Biochemist: The target is a glutaredoxin from Erysipelothrix: MTKIMMLTQDNCPKCMALKNYLELGLRNKYAEHIEVVKREDDPERFKSIALEHGIMATPVLIGGGEVLVDTNPSKVNAFFEKII

The starting nanobody, numbered sequentially along its chain, is: EVQLVESGGGLVQPGGSLRLSCAASGVTVSSYSNGWFRQAPGKGREFVATHVLLKNGSRTNYADSVKGRFTISRDNAGNSVYLQMNSLRAEDTAVYYCLFLNIDDPRSTEFLSYWGQGTQVTVSS

This is the structural model for those sequences.
Amino acid sequence: MTKIMMLTQDNCPKCMALKNYLELGLRNKYAEHIEVVKREDDPERFKSIALEHGIMATPVLIGGGEVLVDTNPSKVNAFFEKII
Amino acid sequence: EVQLVESGGGLVQPGGSLRLSCAASGVTVSSYSNGWFRQAPGKGREFVATHVLLKNGSRTNYADSVKGRFTISRDNAGNSVYLQMNSLRAEDTAVYYCLFLNIDDPRSTEFLSYWGQGTQVTVSS
Repeated sequence: MTKIMMLTQDNCPKCMALKNYLELGLRNKYAEHIEVVKREDDPERFKSIALEHGIMATPVLIGGGEVLVDTNPSKVNAFFEKII
Repeated sequence: EVQLVESGGGLVQPGGSLRLSCAASGVTVSSYSNGWFRQAPGKGREFVATHVLLKNGSRTNYADSVKGRFTISRDNAGNSVYLQMNSLRAEDTAVYYCLFLNIDDPRSTEFLSYWGQGTQVTVSS
């Protein structure tokens, strides 16, 4: 089963927008494919993943050998459709 | 101005060794987690080695393909990060980049991050 990591954090308007889109806009269509990695919950794991994937900002989606940085709805849809 | 300058690349025979250097200016290397990445022609960029600063100490991690052959290290006095590459193989041919990353400000959603310009490593018989 293909898993997508979502790197996220508190105090992040774009992170909240992405979360709302995935839950409300997409009605949790991909919820079982998403592993949430929240900065405040496991900062050491978050930092290791961010460094390993060269992540320079939150939020991001990581999976299928790709990183999605611009998490607008159109690109999020394309990202999941390509990988899932 | 922050600059990361990689050096030490070149042409080497299989089984040979190279030591890559990433010299930093404008930042102090000890304040950053560091990484080495590589990109072969026609492929995506992949991580090679990381040195992650933790609250109490640090941790290194390596891609499976380089474990036991490559070693990341730091020289705080010389403000540099190194990648020692031993037992080189043709598959190691790529442009190698260093990354400095600091995510210590919990309220920032854009991390302090810098990439070098890259140094070419070619392993060919």

Where do they meet?

Structural biologist: CDR2 and nearby framework face the target's helix from Glu44 to Glu52. CDR3 also reaches target Arg39 and the loops around Gln9 and Met56. All structures and effects on binding here are model predictions, with no experiment behind them.

Biochemist: The first step mutates the nanobody with S33A, L99V and D104N. Ser33 and Leu99 pack against target Leu51, and Asp104 forms a salt bridge with target Lys47.

Structural biologist: Affinity is expected to fall sharply, and no reliable complex emerges. Trimming side chains around Leu51 while removing a charge may cost too much, though the effects cannot be separated.

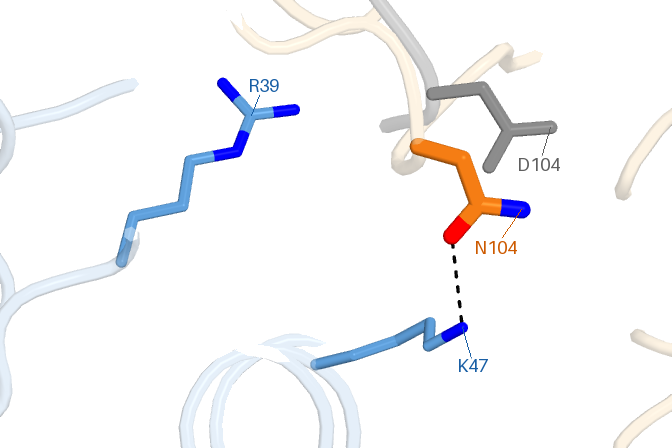
D104N near target Arg39 and Lys47, with the old side chain gray, the new one orange and target residues blue. Throughout, dashed lines are the polar contacts of just the one model drawn; some don't hold up in repeat predictions, and the text doesn't count them.

Biochemist: What about I103V in CDR3? Ile103 lies against target Phe46 and Lys47, and its backbone hydrogen-bonds to Arg39.

Structural biologist: Predicted affinity is about the same, so the parent sequence stays. Valine loses Phe46 but keeps the other contacts, while binder Val52 gains target Ser48, perhaps compensating.

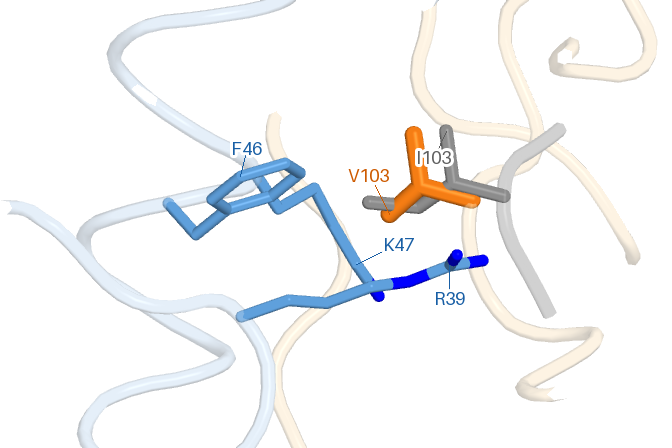
I103V with target Arg39, Phe46 and Lys47.

Biochemist: And S113I? Ser113, in CDR3, rests on target Met56.

Structural biologist: It is expected to reduce affinity greatly, leaving the binding position uncertain. A bulky, branched side chain may not fit where serine does.

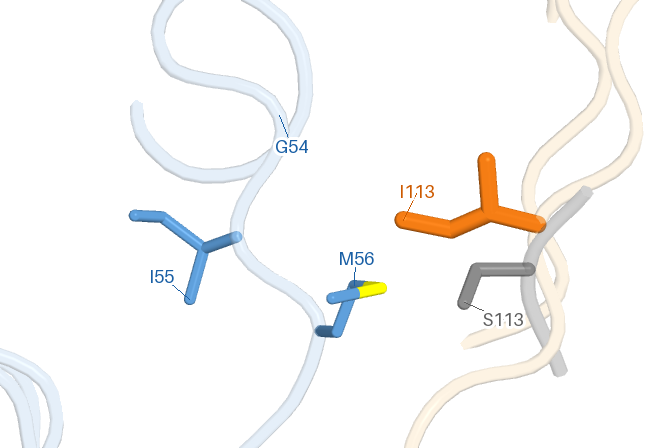
S113I with target Gly54, Ile55 and Met56.

Biochemist: In CDR2, take L53P with R59G. Leu53's backbone hydrogen-bonds to target Lys47, and Arg59 bonds to target Ser48.

Structural biologist: A large reduction in affinity is expected, without a dependable structure. Proline restricts the backbone and glycine removes a hydrogen-bonding side chain, so either could be responsible.

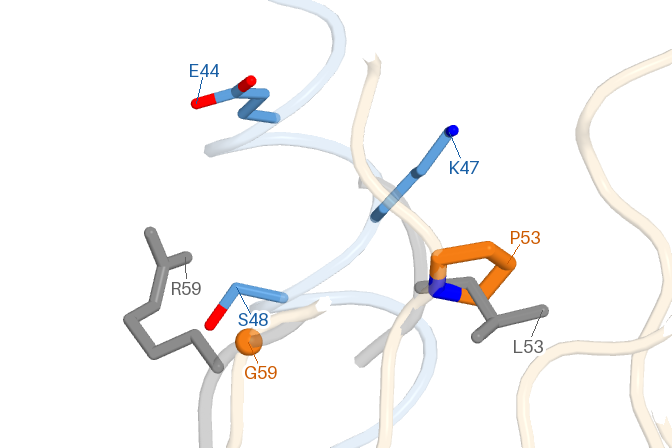
R59G and L53P with target Glu44, Lys47 and Ser48.

Biochemist: How about N34H in CDR1, where Asn34 only grazes target Leu51?

Structural biologist: Affinity is expected to hold steady, and the mutation is not kept. Histidine is just as peripheral, which probably explains it, although binder Val52 picks up target Ser48.

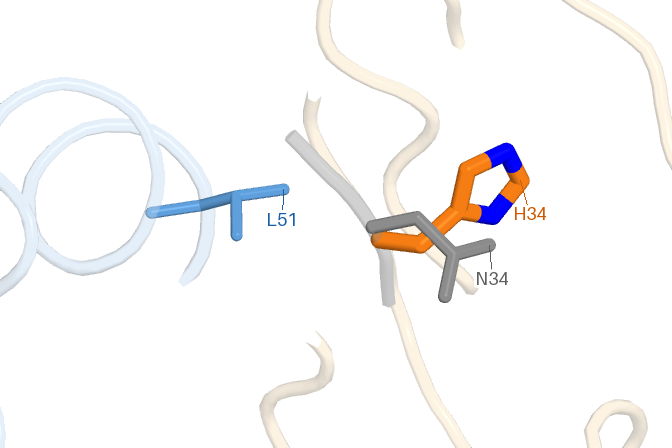
N34H with target Leu51.

Biochemist: Next is D105Y in CDR3. Asp105 bonds to target Arg39 through its backbone.

Structural biologist: That is expected to reduce affinity, and the complex becomes uncertain. Tyrosine could make the same backbone bond, so the contacts don't explain the loss. The loop's shape may change.

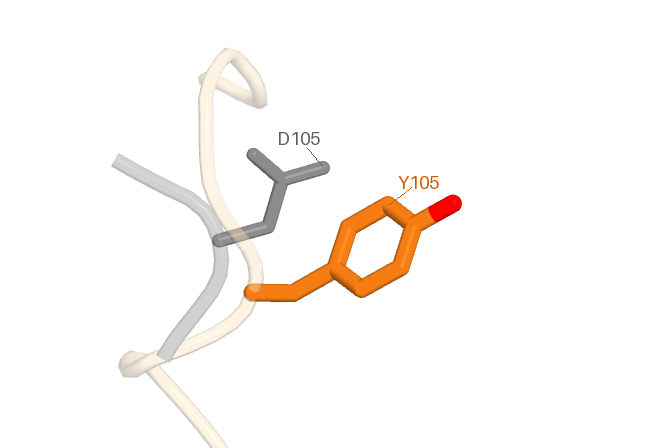
D105Y, with no target residue near enough to be drawn.

Biochemist: Consider L101F, P106I and T109F in CDR3. Leu101 touches target Ala50 and Leu51, and Pro106's backbone bonds to Gln9. Thr109 packs against Gln9 and Cys12 and pairs its backbone with Thr58.

Structural biologist: Expected affinity drops steeply, with no trustworthy placement. The added rings might crowd the interface, or losing proline might loosen the loop.

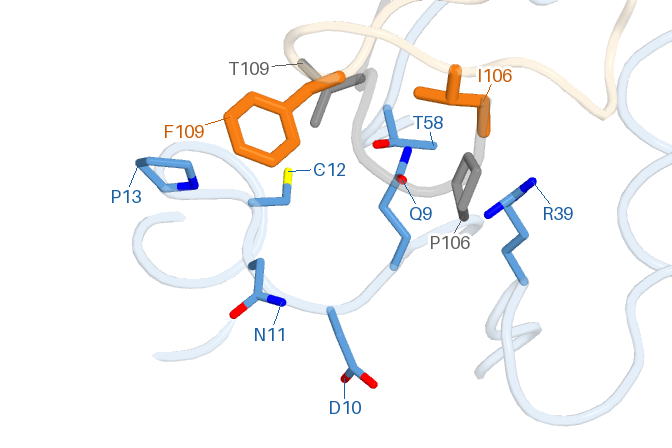
T109F and P106I with target Gln9 through Pro13, Arg39 and Thr58.

Biochemist: What of L53I with R107Y? Leu53 has its backbone bond to target Lys47, and CDR3's Arg107 brushes target Gln9 and Asn11.

Structural biologist: The pair is expected to leave affinity essentially unchanged and is set aside. Ile53 keeps the bond, and Tyr107 settles against Asn11, apparently without net benefit.

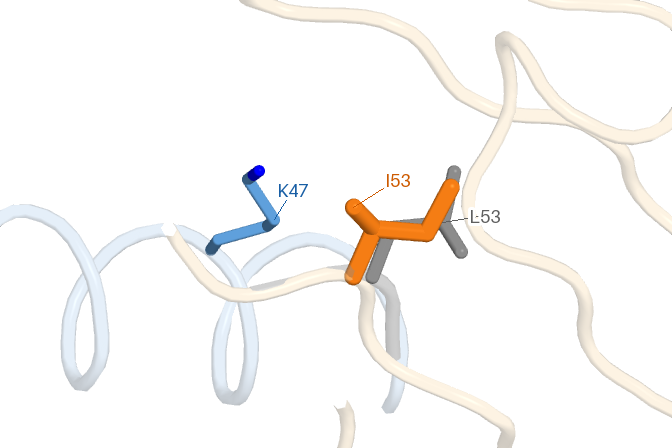
L53I with target Lys47.

Biochemist: And L53F alone, at that same backbone contact with Lys47?

Structural biologist: Lower affinity is expected, and the nanobody cannot be placed reliably. Since isoleucine appears tolerated, the ring's size or shape may be the difficulty.

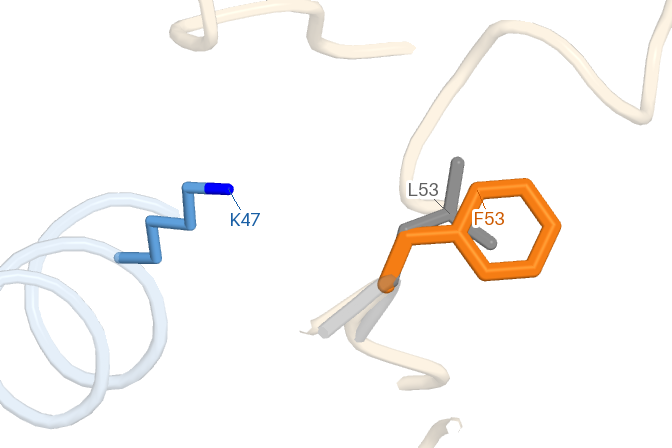
L53F with target Lys47.

Biochemist: Now I103M, replacing the isoleucine that contacts target Arg39, Phe46 and Lys47.

Structural biologist: This is expected to enhance affinity and becomes the parent sequence. Methionine keeps those contacts and adds Ala50, probably because its unbranched chain reaches farther along the helix. Binder Val52 gains target Ser48, while Asp104 loses its salt bridge and Phe111 loses target Thr58.

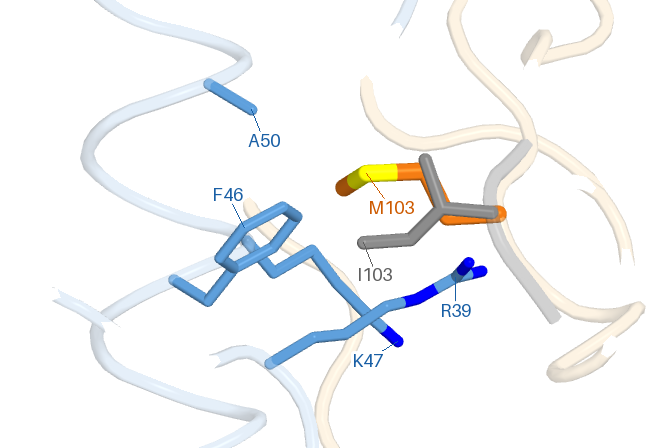
I103M with target Arg39, Phe46, Lys47 and Ala50.

Biochemist: Then T109S? Thr109 sits against target Gln9 and Cys12, backbone-paired with Thr58.

Structural biologist: Enhanced affinity is expected, so it is carried forward. Serine preserves all of that. Binder Glu110 now meets target Ala57, though Val52 leaves Ser48. Dropping a methyl group may let the loop sit more comfortably.

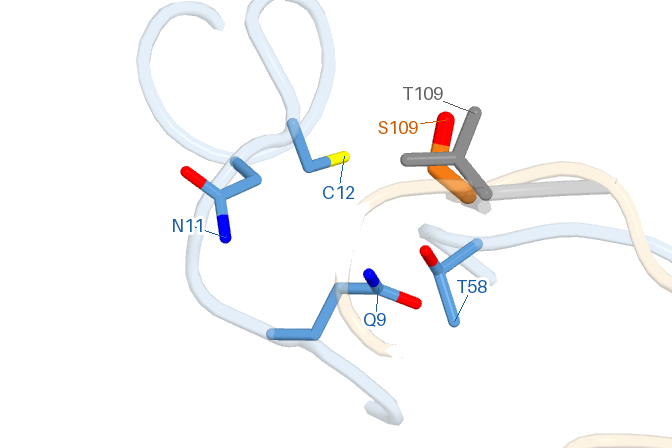
T109S with target Gln9, Asn11, Cys12 and Thr58.

Biochemist: Take L99I, D105L and R107I in CDR3. Leu99 contacts target Leu51, Asp105's backbone bonds to Arg39, and Arg107 skims Asn11.

Structural biologist: Together they are expected to reduce affinity severely, and no convincing complex forms in the model. Swapping charged loop residues for hydrophobic ones may be costly, as D105Y suggests, but branching at 99 could also matter.

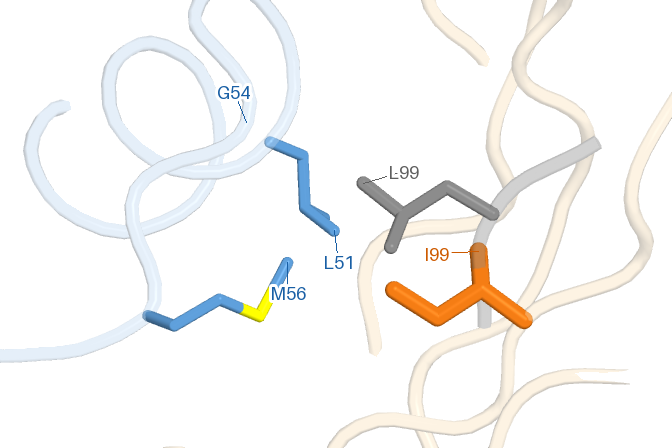
L99I with target Leu51, Gly54 and Met56.

Biochemist: What does N34G do, given Asn34's marginal contact with target Leu51?

Structural biologist: It is expected to reduce affinity. The faint contact persists, so the interface offers no explanation. As histidine is tolerated, a side chain here may support the nanobody's own fold.

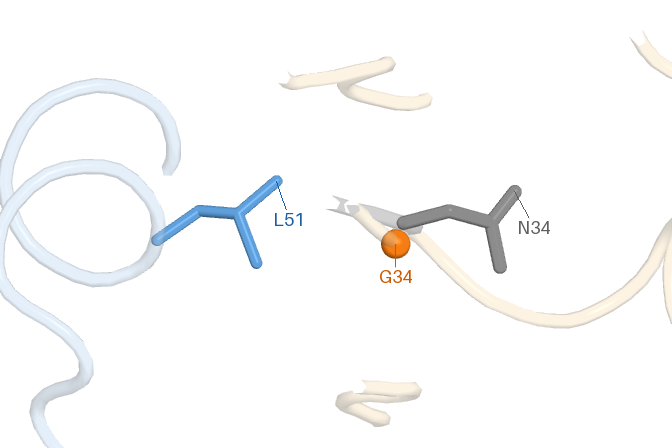
N34G with target Leu51.

Biochemist: And N34Q with S108A? Asn34 is again at the edge of target Leu51, and Ser108's backbone, in CDR3, bonds to target Gln9 and Arg39.

Structural biologist: The pair is expected to enhance affinity and joins the parent sequence. Both positions keep their contacts, so the hydroxyl at 108 looks dispensable. Binder Val52 gains target Ser48, Leu53 bonds to Lys47, and Leu101 reaches Met56, while Met103 loses Ala50 and Phe111 loses Ile55. A subtle repositioning may help, but neither mutation can be credited alone.

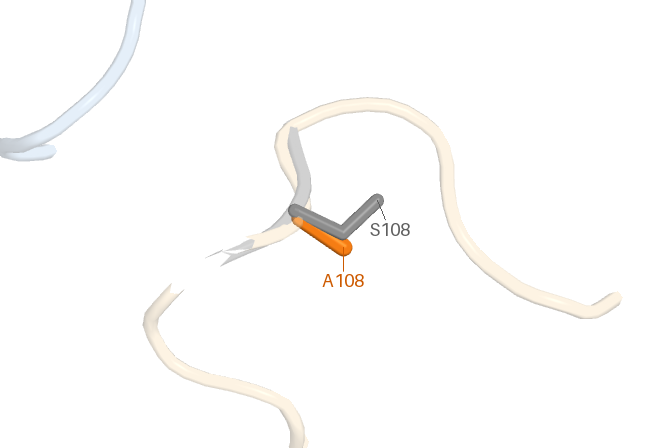
S108A, with no target residue within drawing range.

Biochemist: How do V52L, E110R and L112K fare? CDR2's Val52 touches target Lys47 and Ser48. In CDR3, Glu110 touches target Ala57, and Leu112 has no stable partner.

Structural biologist: They are expected to enhance affinity, and all are kept. Leu52 adds target Leu51, which binder Ser33 now contacts too. Arg110 retains Ala57 but approaches the similarly charged target Lys14, and Lys112 has no lasting contact. Binder Leu53 and Asp104 lose their links to Lys47, and Leu101 leaves Met56. Fuller packing around Leu51 is a plausible reason, though it is not isolated.

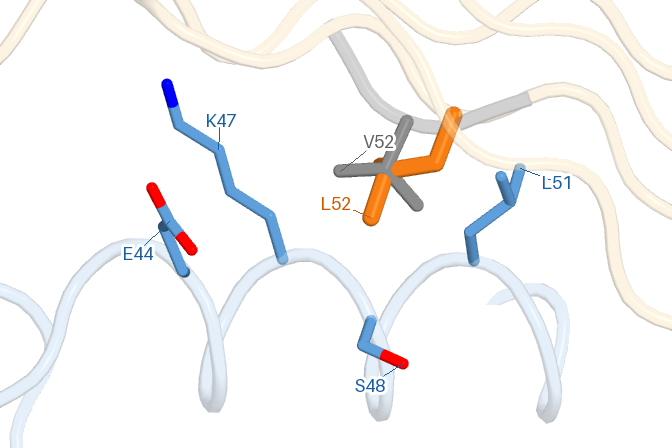
V52L with target Glu44, Lys47, Ser48 and Leu51.

Biochemist: What about T50D, R110Y and S113Q? CDR2's Thr50 lies against target Leu51 and Glu52, Arg110 against Ala57 near Lys14, and Ser113 against Met56.

Structural biologist: A large loss of affinity is expected, so the parent sequence stands. Tyr110 and Gln113 keep their packing, and binder Phe111 regains target Ile55. However, Asp50 loses Glu52 and Ser33 loses Leu51. Putting an acid beside Glu52 may be unfavorable, as may enlarging 113, which would fit S113I.

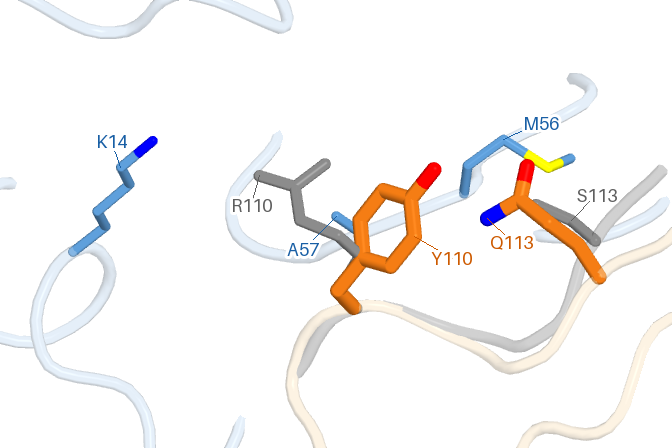
R110Y and S113Q with target Lys14, Met56 and Ala57.

Biochemist: Which design is best overall?

Structural biologist: The one carrying N34Q, V52L, I103M, S108A, T109S, E110R and L112K. It is expected to have far higher affinity than the start, with a confidently modelled interface. Its sequence is: EVQLVESGGGLVQPGGSLRLSCAASGVTVSSYSQGWFRQAPGKGREFVATHLLLKNGSRTNYADSVKGRFTISRDNAGNSVYLQMNSLRAEDTAVYYCLFLNMDDPRASRFKSYWGQGTQVTVSS

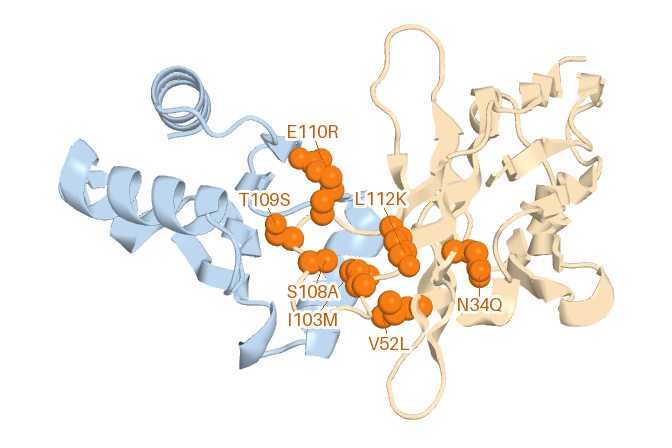
The final complex, with the target pale blue, the binder pale orange and side chains that differ from the start as orange spheres.

Biochemist: So what does this target want from a binder?

Structural biologist: The predictions favor nonpolar packing along its helix. Binder Leu52 and Leu101 cover target Leu51, helped by Ser33 and Thr50, and a flexible methionine at 103 spans Lys47 and Ala50. Framework Phe37, Phe47 and Asn61 surround target Glu52, while the aromatic Phe111 lies on target Phe46, Met56 and Ala57.

They also favor preserving CDR3's backbone hydrogen bonds, from 103, 105 and 108 to target Arg39, 108 to Gln9, 109 to Thr58 and 111 to Met56. Small side chains suit 108, 109 and 113.

On single mutations, the predictions argue against glycine at 34, phenylalanine at 53, tyrosine at 105 and isoleucine at 113. Combined mutations warn, less certainly, against an acid at 50, proline at 53 and several new hydrophobic residues in CDR3 at once.